User: A loop proline, flanked by a serine and a lysine, marks the site on this target, a PDZ domain-containing protein from Gammaproteobacteria.

The target: MSGSGGGSFGGGGVQEIACDRLSFETQLSSPKPSVVAGINVGDVLFVAIEQQLAAQVVVIKHGNQVAGGITSPKMSRLLECMRQGTQYQATVLSKAGGQVTIRISP

The starting minibinder: HKTMLELFRQAYSERDALRIAREFRRVAAEEGVAGKAEELARDFFILFLNVNPYLGRDLRALPDEERQAYIARAIQNFRRYIREWKEEQQ

Backbone model:
């Protein structure tokens, strides 16, 4: 039925996760070294929408400072859910070699 | 809609934009998604460009070493983006 392959058990759609169950791991994009230096594993960071040029993006903030952004393919769904009022947090899972891995969760 | 090269030209010199486009196409091919290179590069780069405090249009003004490090990071993150995208297709 669907021309997309994979997941062809009669349903052809994306398995949309409810906003209150949307969780995933990703690395900070463009981490700001001065902000990241003050972040530790286990810290809980703010997840916010910012208007950048002609697009809304999701950024991760330590206090009022942007630590980095999100470039995950899940960005569209995350933005949609945040616009609908779901609040998210970012938990720092690891810091290594200038890379910061986080878990985004409600 | 813009090609990946047109988008890169908004942020980089002509030489750098051509190099990044070549590298993104190479990475997409290595990851088995060459036929989607333009789509994936466009979606990724718009996000990647817009989360940087140096925002797009002024990357050319950065010191060369810093600009090249940012380009290298973009290429590395594009590969990770592709791998995450492929996992969502499964």
């Amino acid at each position: 039925m669907s021309g997309s392959g994979g997941g062809s058990f009669g349903g052809g759609g994306v398995q949309e996760i409810a906003c209150d169950r949307l969780s995933f791991e990703t690395q900070l994009s463009s981490p700001k070294p001065s902000v990241v230096a003050g972040i530790n594993v286990g810290d809980v960071l703010f997840v916010a929408i910012e208007q950048q040029l002609a697009a809304q993006v999701v950024v991760i903030k330590h206090g009022n400072q942007v630590a980095g952004g999100i470039t995950s393919p899940k960005m569209s769904r995350l933005l949609e859910c945040m616009r609908q009022g779901t609040q998210y947090q970012a938990t720092v899972l690891s810091k290594a070699g200038g890379q910061v891995t986080i878990r985004i969760s409600p | 809609h813009k090609t990946m090269l047109e988008l890169f030209r908004q942020a980089y010199s002509e030489r750098d934009a051509l190099r990044i486009a070549r590298e993104f196409r190479r990475v997409a091919a290595e990851e088995g998604v060459a036929g989607k290179a333009e789509e994936l590069a466009r979606d990724f780069f718009i996000l990647f460009l817009n989360v940087n405090p140096y925002l797009g249009r002024d990357l050319r003004a950065l010191p060369d070493e810093e600009r090249q490090a940012y380009i290298a990071r973009a290429i590395q993150n594009f590969r990770r983006y592709i791998r995450e995208w492929k996992e969502e297709q499964q």

How are its variants compared?

Expert: Each step makes substitutions in the baseline, the best design so far. Every structure and binding effect described here is computed, not measured.

User: What does V51A do, in the binder's third helix?

Expert: The starting design has no reliable placement on the target, so V51's contacts are unknown. The variant scores below the start and is set aside. It cannot be placed reliably either, leaving no structural explanation.

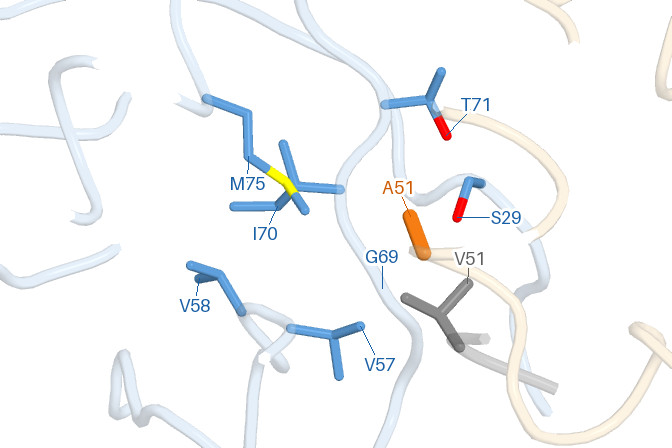
V51A near target V57, G69 and T71, with the old side chain gray, the new one orange and target residues blue. Here and below, any dashes link polar atoms that lie close in one sampled model; only those that persist from model to model count as bonds in the text.

User: And R73N, in the fourth helix?

Expert: R73's contacts are likewise unknown. Predicted affinity rises, and this becomes the baseline. The binder now has a defined pose, with N73 hydrogen-bonding to the backbone of target S30. A compact side chain probably fits this loop better than a long, charged one.

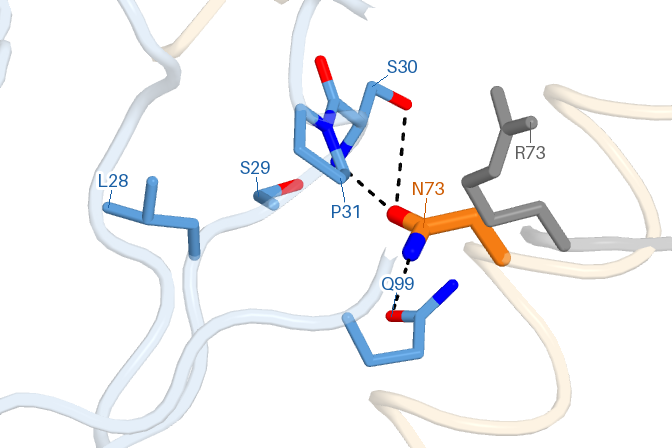
R73N beside target S30, P31 and Q99.

User: What about Y81T, on the same helix?

Expert: Y81 rests against target T71, S72 and P73. The modelled interaction gets much weaker, so tyrosine stays. No dependable pose remains, which suggests that threonine is too small to replace the ring against this proline loop.

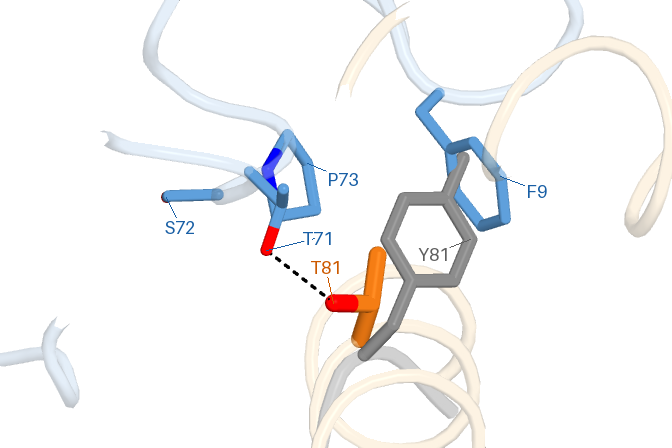
Y81T beside target T71, S72 and P73.

User: How does F44V+E84R fare?

Expert: F44, in helix three, touches target T71. E84, in helix four, hydrogen-bonds to target T26 and S72 and lies against P73. The pair scores far below the baseline and is dropped. The pose becomes uncertain; losing the ring, losing the hydrogen-bond acceptor, or both could be responsible.

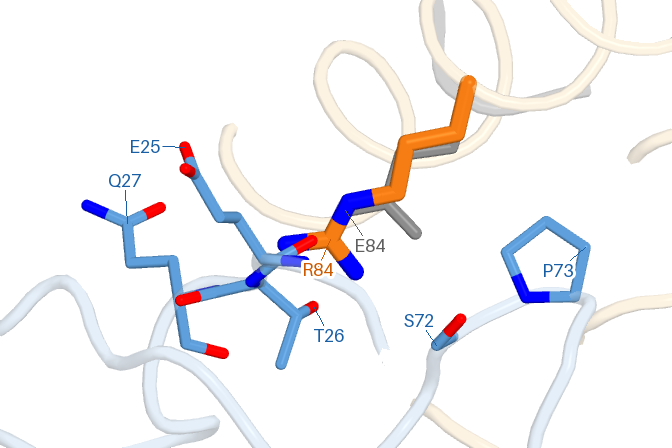
E84R near target T26, S72 and P73, with the variant laid onto the earlier design's pose.

User: What happens with F48Y, in helix three?

Expert: F48 contacts target T71. Predicted affinity is essentially unchanged, and phenylalanine stays. Tyrosine keeps T71 and adds target S29, while binder L47 loses target M75, perhaps an even trade.

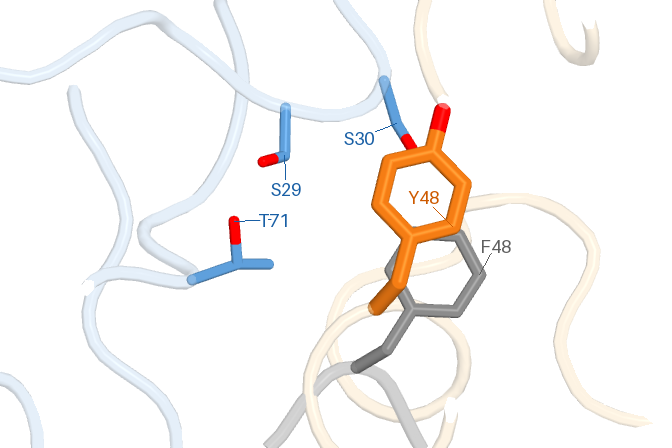
F48Y beside target S29, S30 and T71.

User: And E88Q, near the end of helix four?

Expert: E88 lies against target P73 and forms a salt bridge with K74. The variant scores about level with the baseline and is not kept. Glutamine retains P73 without the salt bridge, and binder R80 loses its hydrogen bonds to target T26 and T71. Those polar links seem to add little overall.

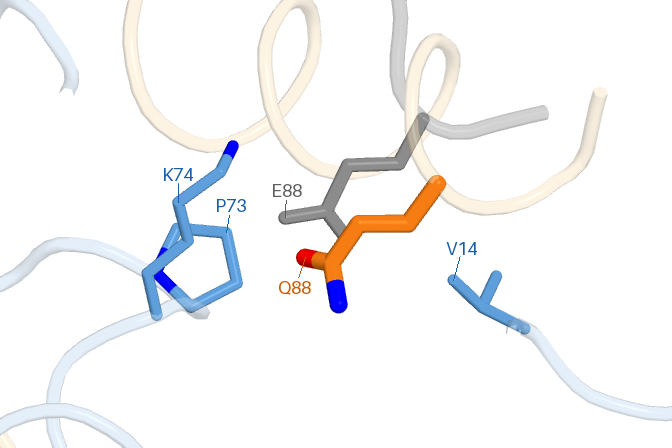
E88Q beside target P73 and K74.

User: What does N50R do?

Expert: N50, in helix three, grazes target A55 and V57. The modelled interaction holds about steady, so asparagine remains. Arginine lies more fully against both, and binder N73 gains target Q99 and the L28 backbone, but binder R80 again loses its hydrogen bonds. The extra contact brings no evident benefit.

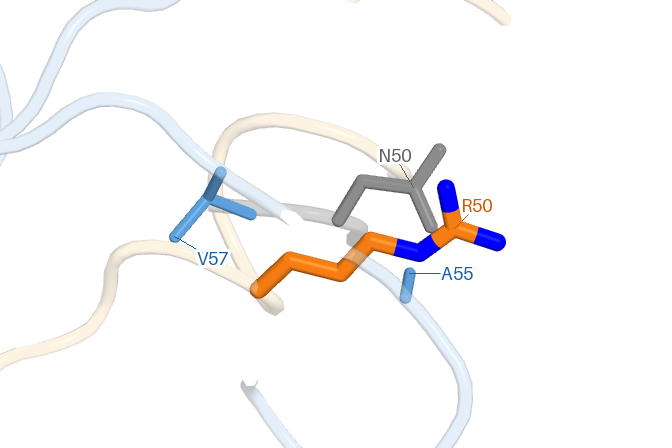
N50R beside target A55 and V57.

User: What about R80K, in helix four?

Expert: R80 hydrogen-bonds to target T26 and T71 and leans on T26 and Q27. The variant is predicted to bind more weakly and is discarded. Lysine keeps only Q27. Since the same hydrogen bonds vanish harmlessly in the previous two steps, their loss alone does not explain this.

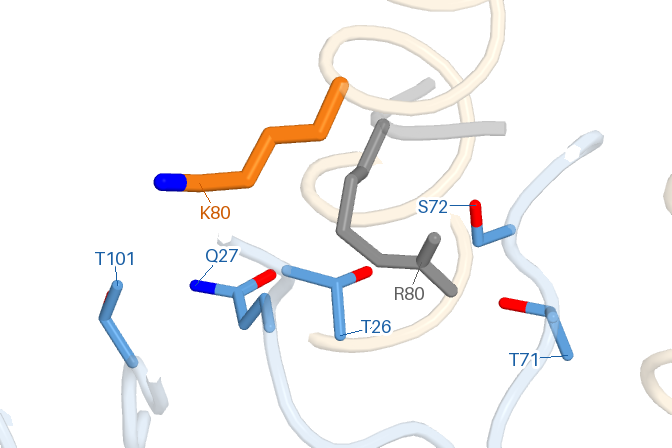
R80K beside target T26, Q27 and T71.

User: And Q76I+E84R, both in helix four?

Expert: Q76 hydrogen-bonds to target Q99, while E84 engages target T26, S72 and P73. Predicted affinity falls sharply, and the baseline stands. Again there is no trustworthy pose. E84R is the likely suspect, being common to both pairs, but it is never tested alone.

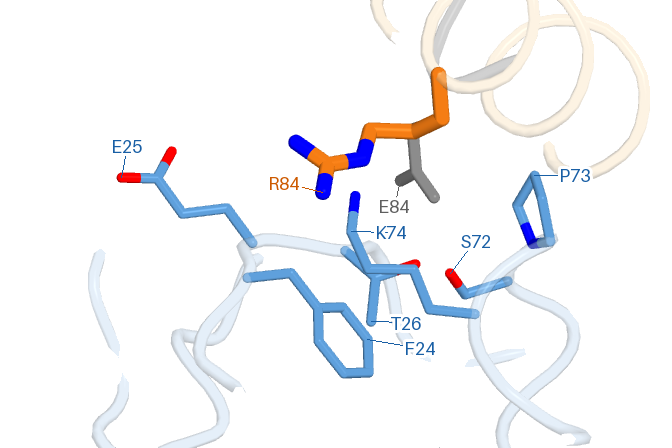
E84R near target T26, S72 and K74, with this variant superimposed on the earlier design's pose.

User: How does R80S+E88M compare?

Expert: R80 contacts target T26, Q27 and T71, and E88 contacts target P73 and K74. This pair scores above the baseline, and both substitutions carry forward. S80 only brushes Q27, M88 lies across P73 and K74, and binder E84 settles against target T26 and S72. Methionine may suit the proline ring and lysine's hydrocarbon stem, or serine may give E84 room; their shares cannot be separated.

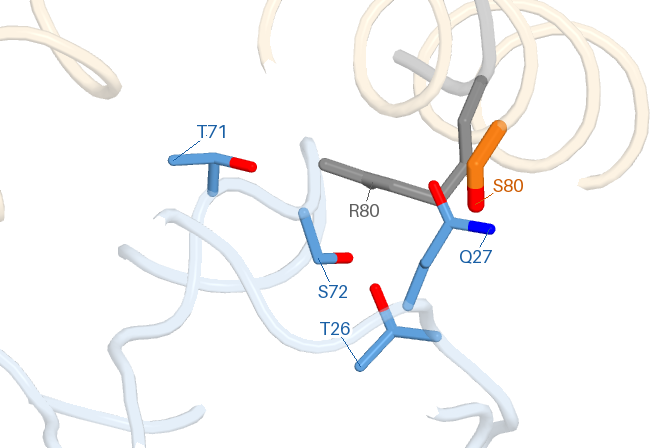
R80S beside target T26, Q27, T71 and S72.

User: What happens with Y54A, in helix three?

Expert: Y54 makes no consistent contact with the target. With alanine the modelled interaction gets stronger, so it is kept. A54 touches target Q52. Binder N52 gains a hydrogen bond to target S30, binder N77 gains one to the target's L28 backbone, and binder S80 closes on target Q27, although binder F48 loses target T71. Removing an idle, bulky ring plausibly lets the helices seat better.

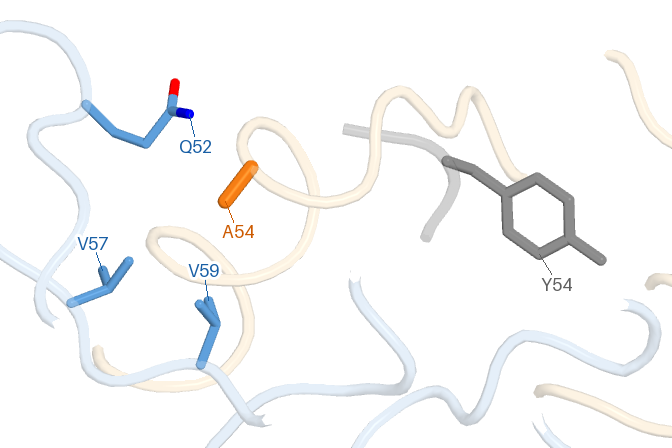
Y54A near target Q52, V57 and V59, with the old binder laid onto the new pose.

User: And Y70N, in helix four?

Expert: Y70 rests on target S30. The variant is predicted to bind more tightly and becomes the baseline. N70 hydrogen-bonds to S30, and binder F48 regains target T71. A small amide appears to suit this polar loop better than a large ring.

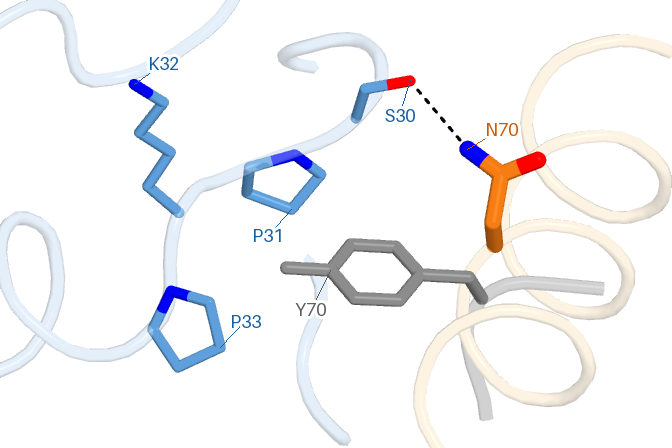
Y70N beside target S30, P31 and K32.

User: What does N73T+M88H do?

Expert: N73 hydrogen-bonds to target Q99 and the S30 backbone, while M88 covers target P73 and K74. Predicted affinity falls, so neither substitution is kept. T73 only skims target S30 and P31, H88 scarcely reaches K74, and binder F48 and V51 lose target T71 and V57, respectively. Threonine may be too short and histidine less adaptable than methionine, but either could account for the drop.

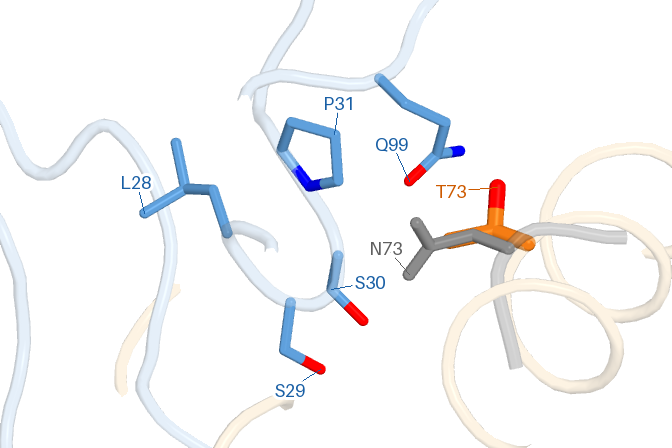
N73T beside target S30, P31 and Q99.

User: What about E84K?

Expert: E84 hydrogen-bonds to target T26 and S72 and nestles against them and P73. The modelled interaction gets weaker, and glutamate stays. Lysine lies against target P73 and K74 without those bonds, while binder N77 and S80 lose contacts around target Q27 and S29. This single substitution suggests that the target's hydroxyl-bearing residues favor an acceptor here, which lysine cannot supply.

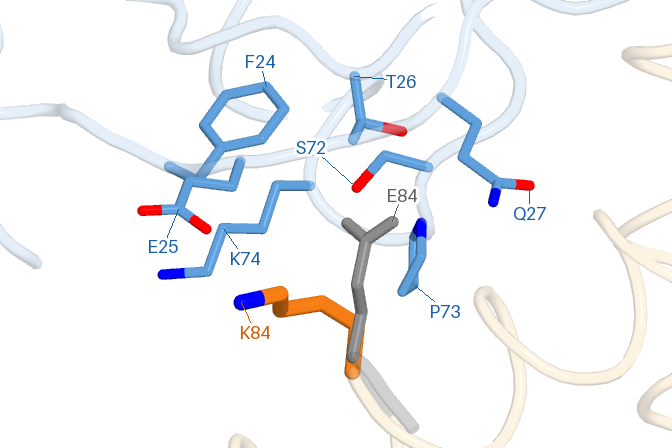
E84K beside target T26, S72, P73 and K74.

User: How does A29E+R57I fare?

Expert: A29, in helix two, has no lasting target contact, and the loop residue R57 hydrogen-bonds to the backbone of target S30. Predicted affinity rises, and both substitutions join the baseline. E29 makes no regular contact either, I57 just grazes S30, and binder L55 gains target G69. Better seating of L55 may help, but the contacts do not clearly explain the gain or assign it to either substitution.

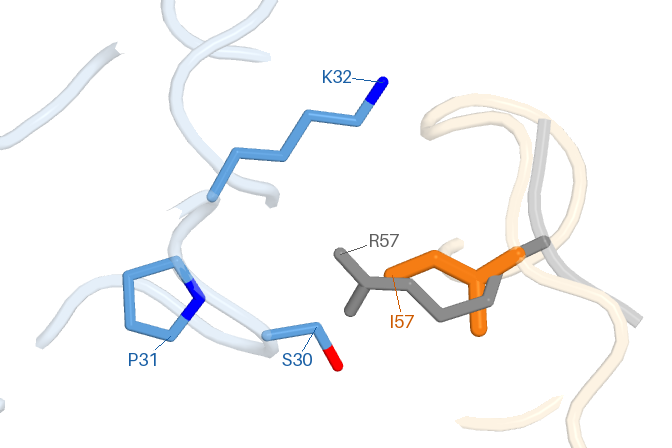
R57I beside target S30, P31 and K32.

User: And L55S+M88E?

Expert: L55, in helix three, sits among target S30, V59, V66, G68 and G69, with a backbone hydrogen bond to K32. M88 covers target P73 and K74. The pair scores far below the baseline and is rejected. S55 hardly touches the leucine's patch. E88 keeps P73 and forms a salt bridge with K74 as binder E87 loses its own, and binder W85 leaves P73, among other shifts. Emptying the largely nonpolar patch is probably the greater cost, though L55S is not isolated.

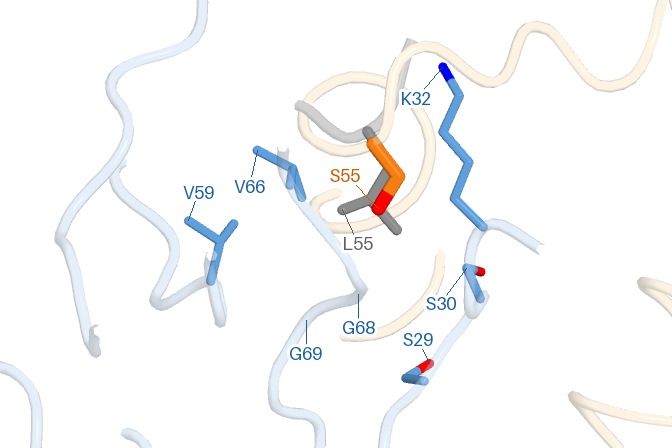
L55S among target S30, V59, V66, G68 and G69.

User: What happens with N73L?

Expert: N73 hydrogen-bonds to target Q99 and the S30 backbone. Predicted affinity stays about the same, so asparagine remains. Leucine instead lies against target P31, G98 and Q99, while binder F48, Q76 and N77 give up some contact. Packing can apparently replace hydrogen bonding here, perhaps because leucine and asparagine have similar shapes.

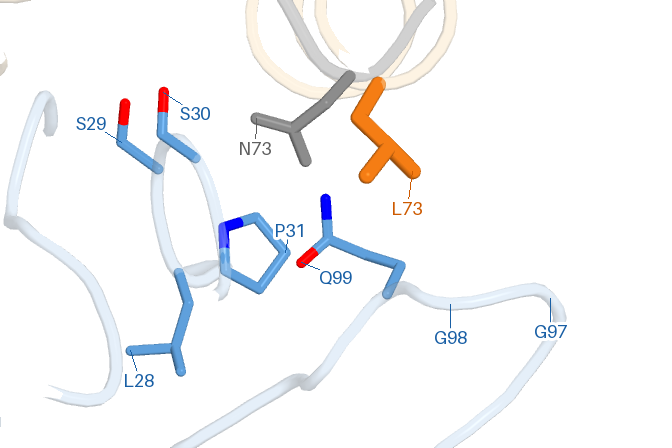
N73L beside target P31, G98 and Q99.

User: Which design ranks highest overall?

Expert: The one carrying A29E+Y54A+R57I+Y70N+N73's parent substitution R73N, together with R80S+E88M. It scores far above the start, and its interface is predicted with confidence.

Its sequence: HKTMLELFRQAYSERDALRIAREFRRVAEEEGVAGKAEELARDFFILFLNVNPALGIDLRALPDEERQANIANAIQNFRSYIREWKEMQQ

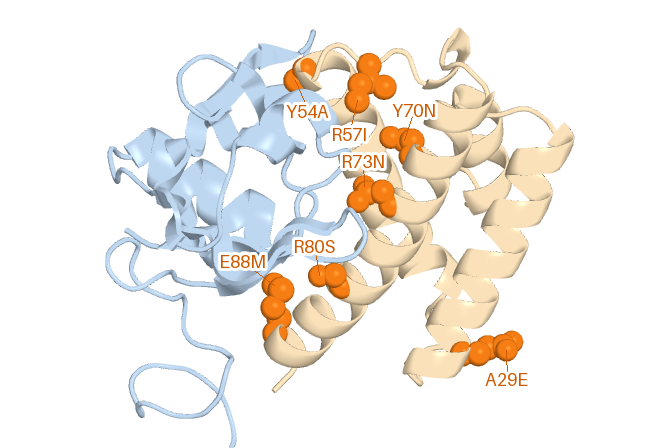
The whole final complex, with the target pale blue, the binder pale orange and side chains that differ from the start as orange spheres.

User: So what does this target want from a binder?

Expert: The predictions favor an interface built from helices three and four. Helix three supplies mostly nonpolar side chains: F44, L47 and F48 around target T71, V51 on target V57 and G69, and L55 in the patch by target V59 and V66. Helix four covers target P73 with the large side chains of Y81, W85 and M88.

Along the target's polar stretch from T26 to S30, they favor compact hydrogen-bonding groups: binder N52, N70 and N77, plus the acceptor E84, which links target T26 and S72. Binder position 73 takes a medium-sized side chain, either asparagine or leucine, and position 54 does better with alanine than tyrosine.

The predictions argue against a positive charge at binder position 84, arginine at 73, lysine at 80, and shrinking V51, Y81 or, probably, L55. A salt bridge from binder position 88 to target K74 appears dispensable.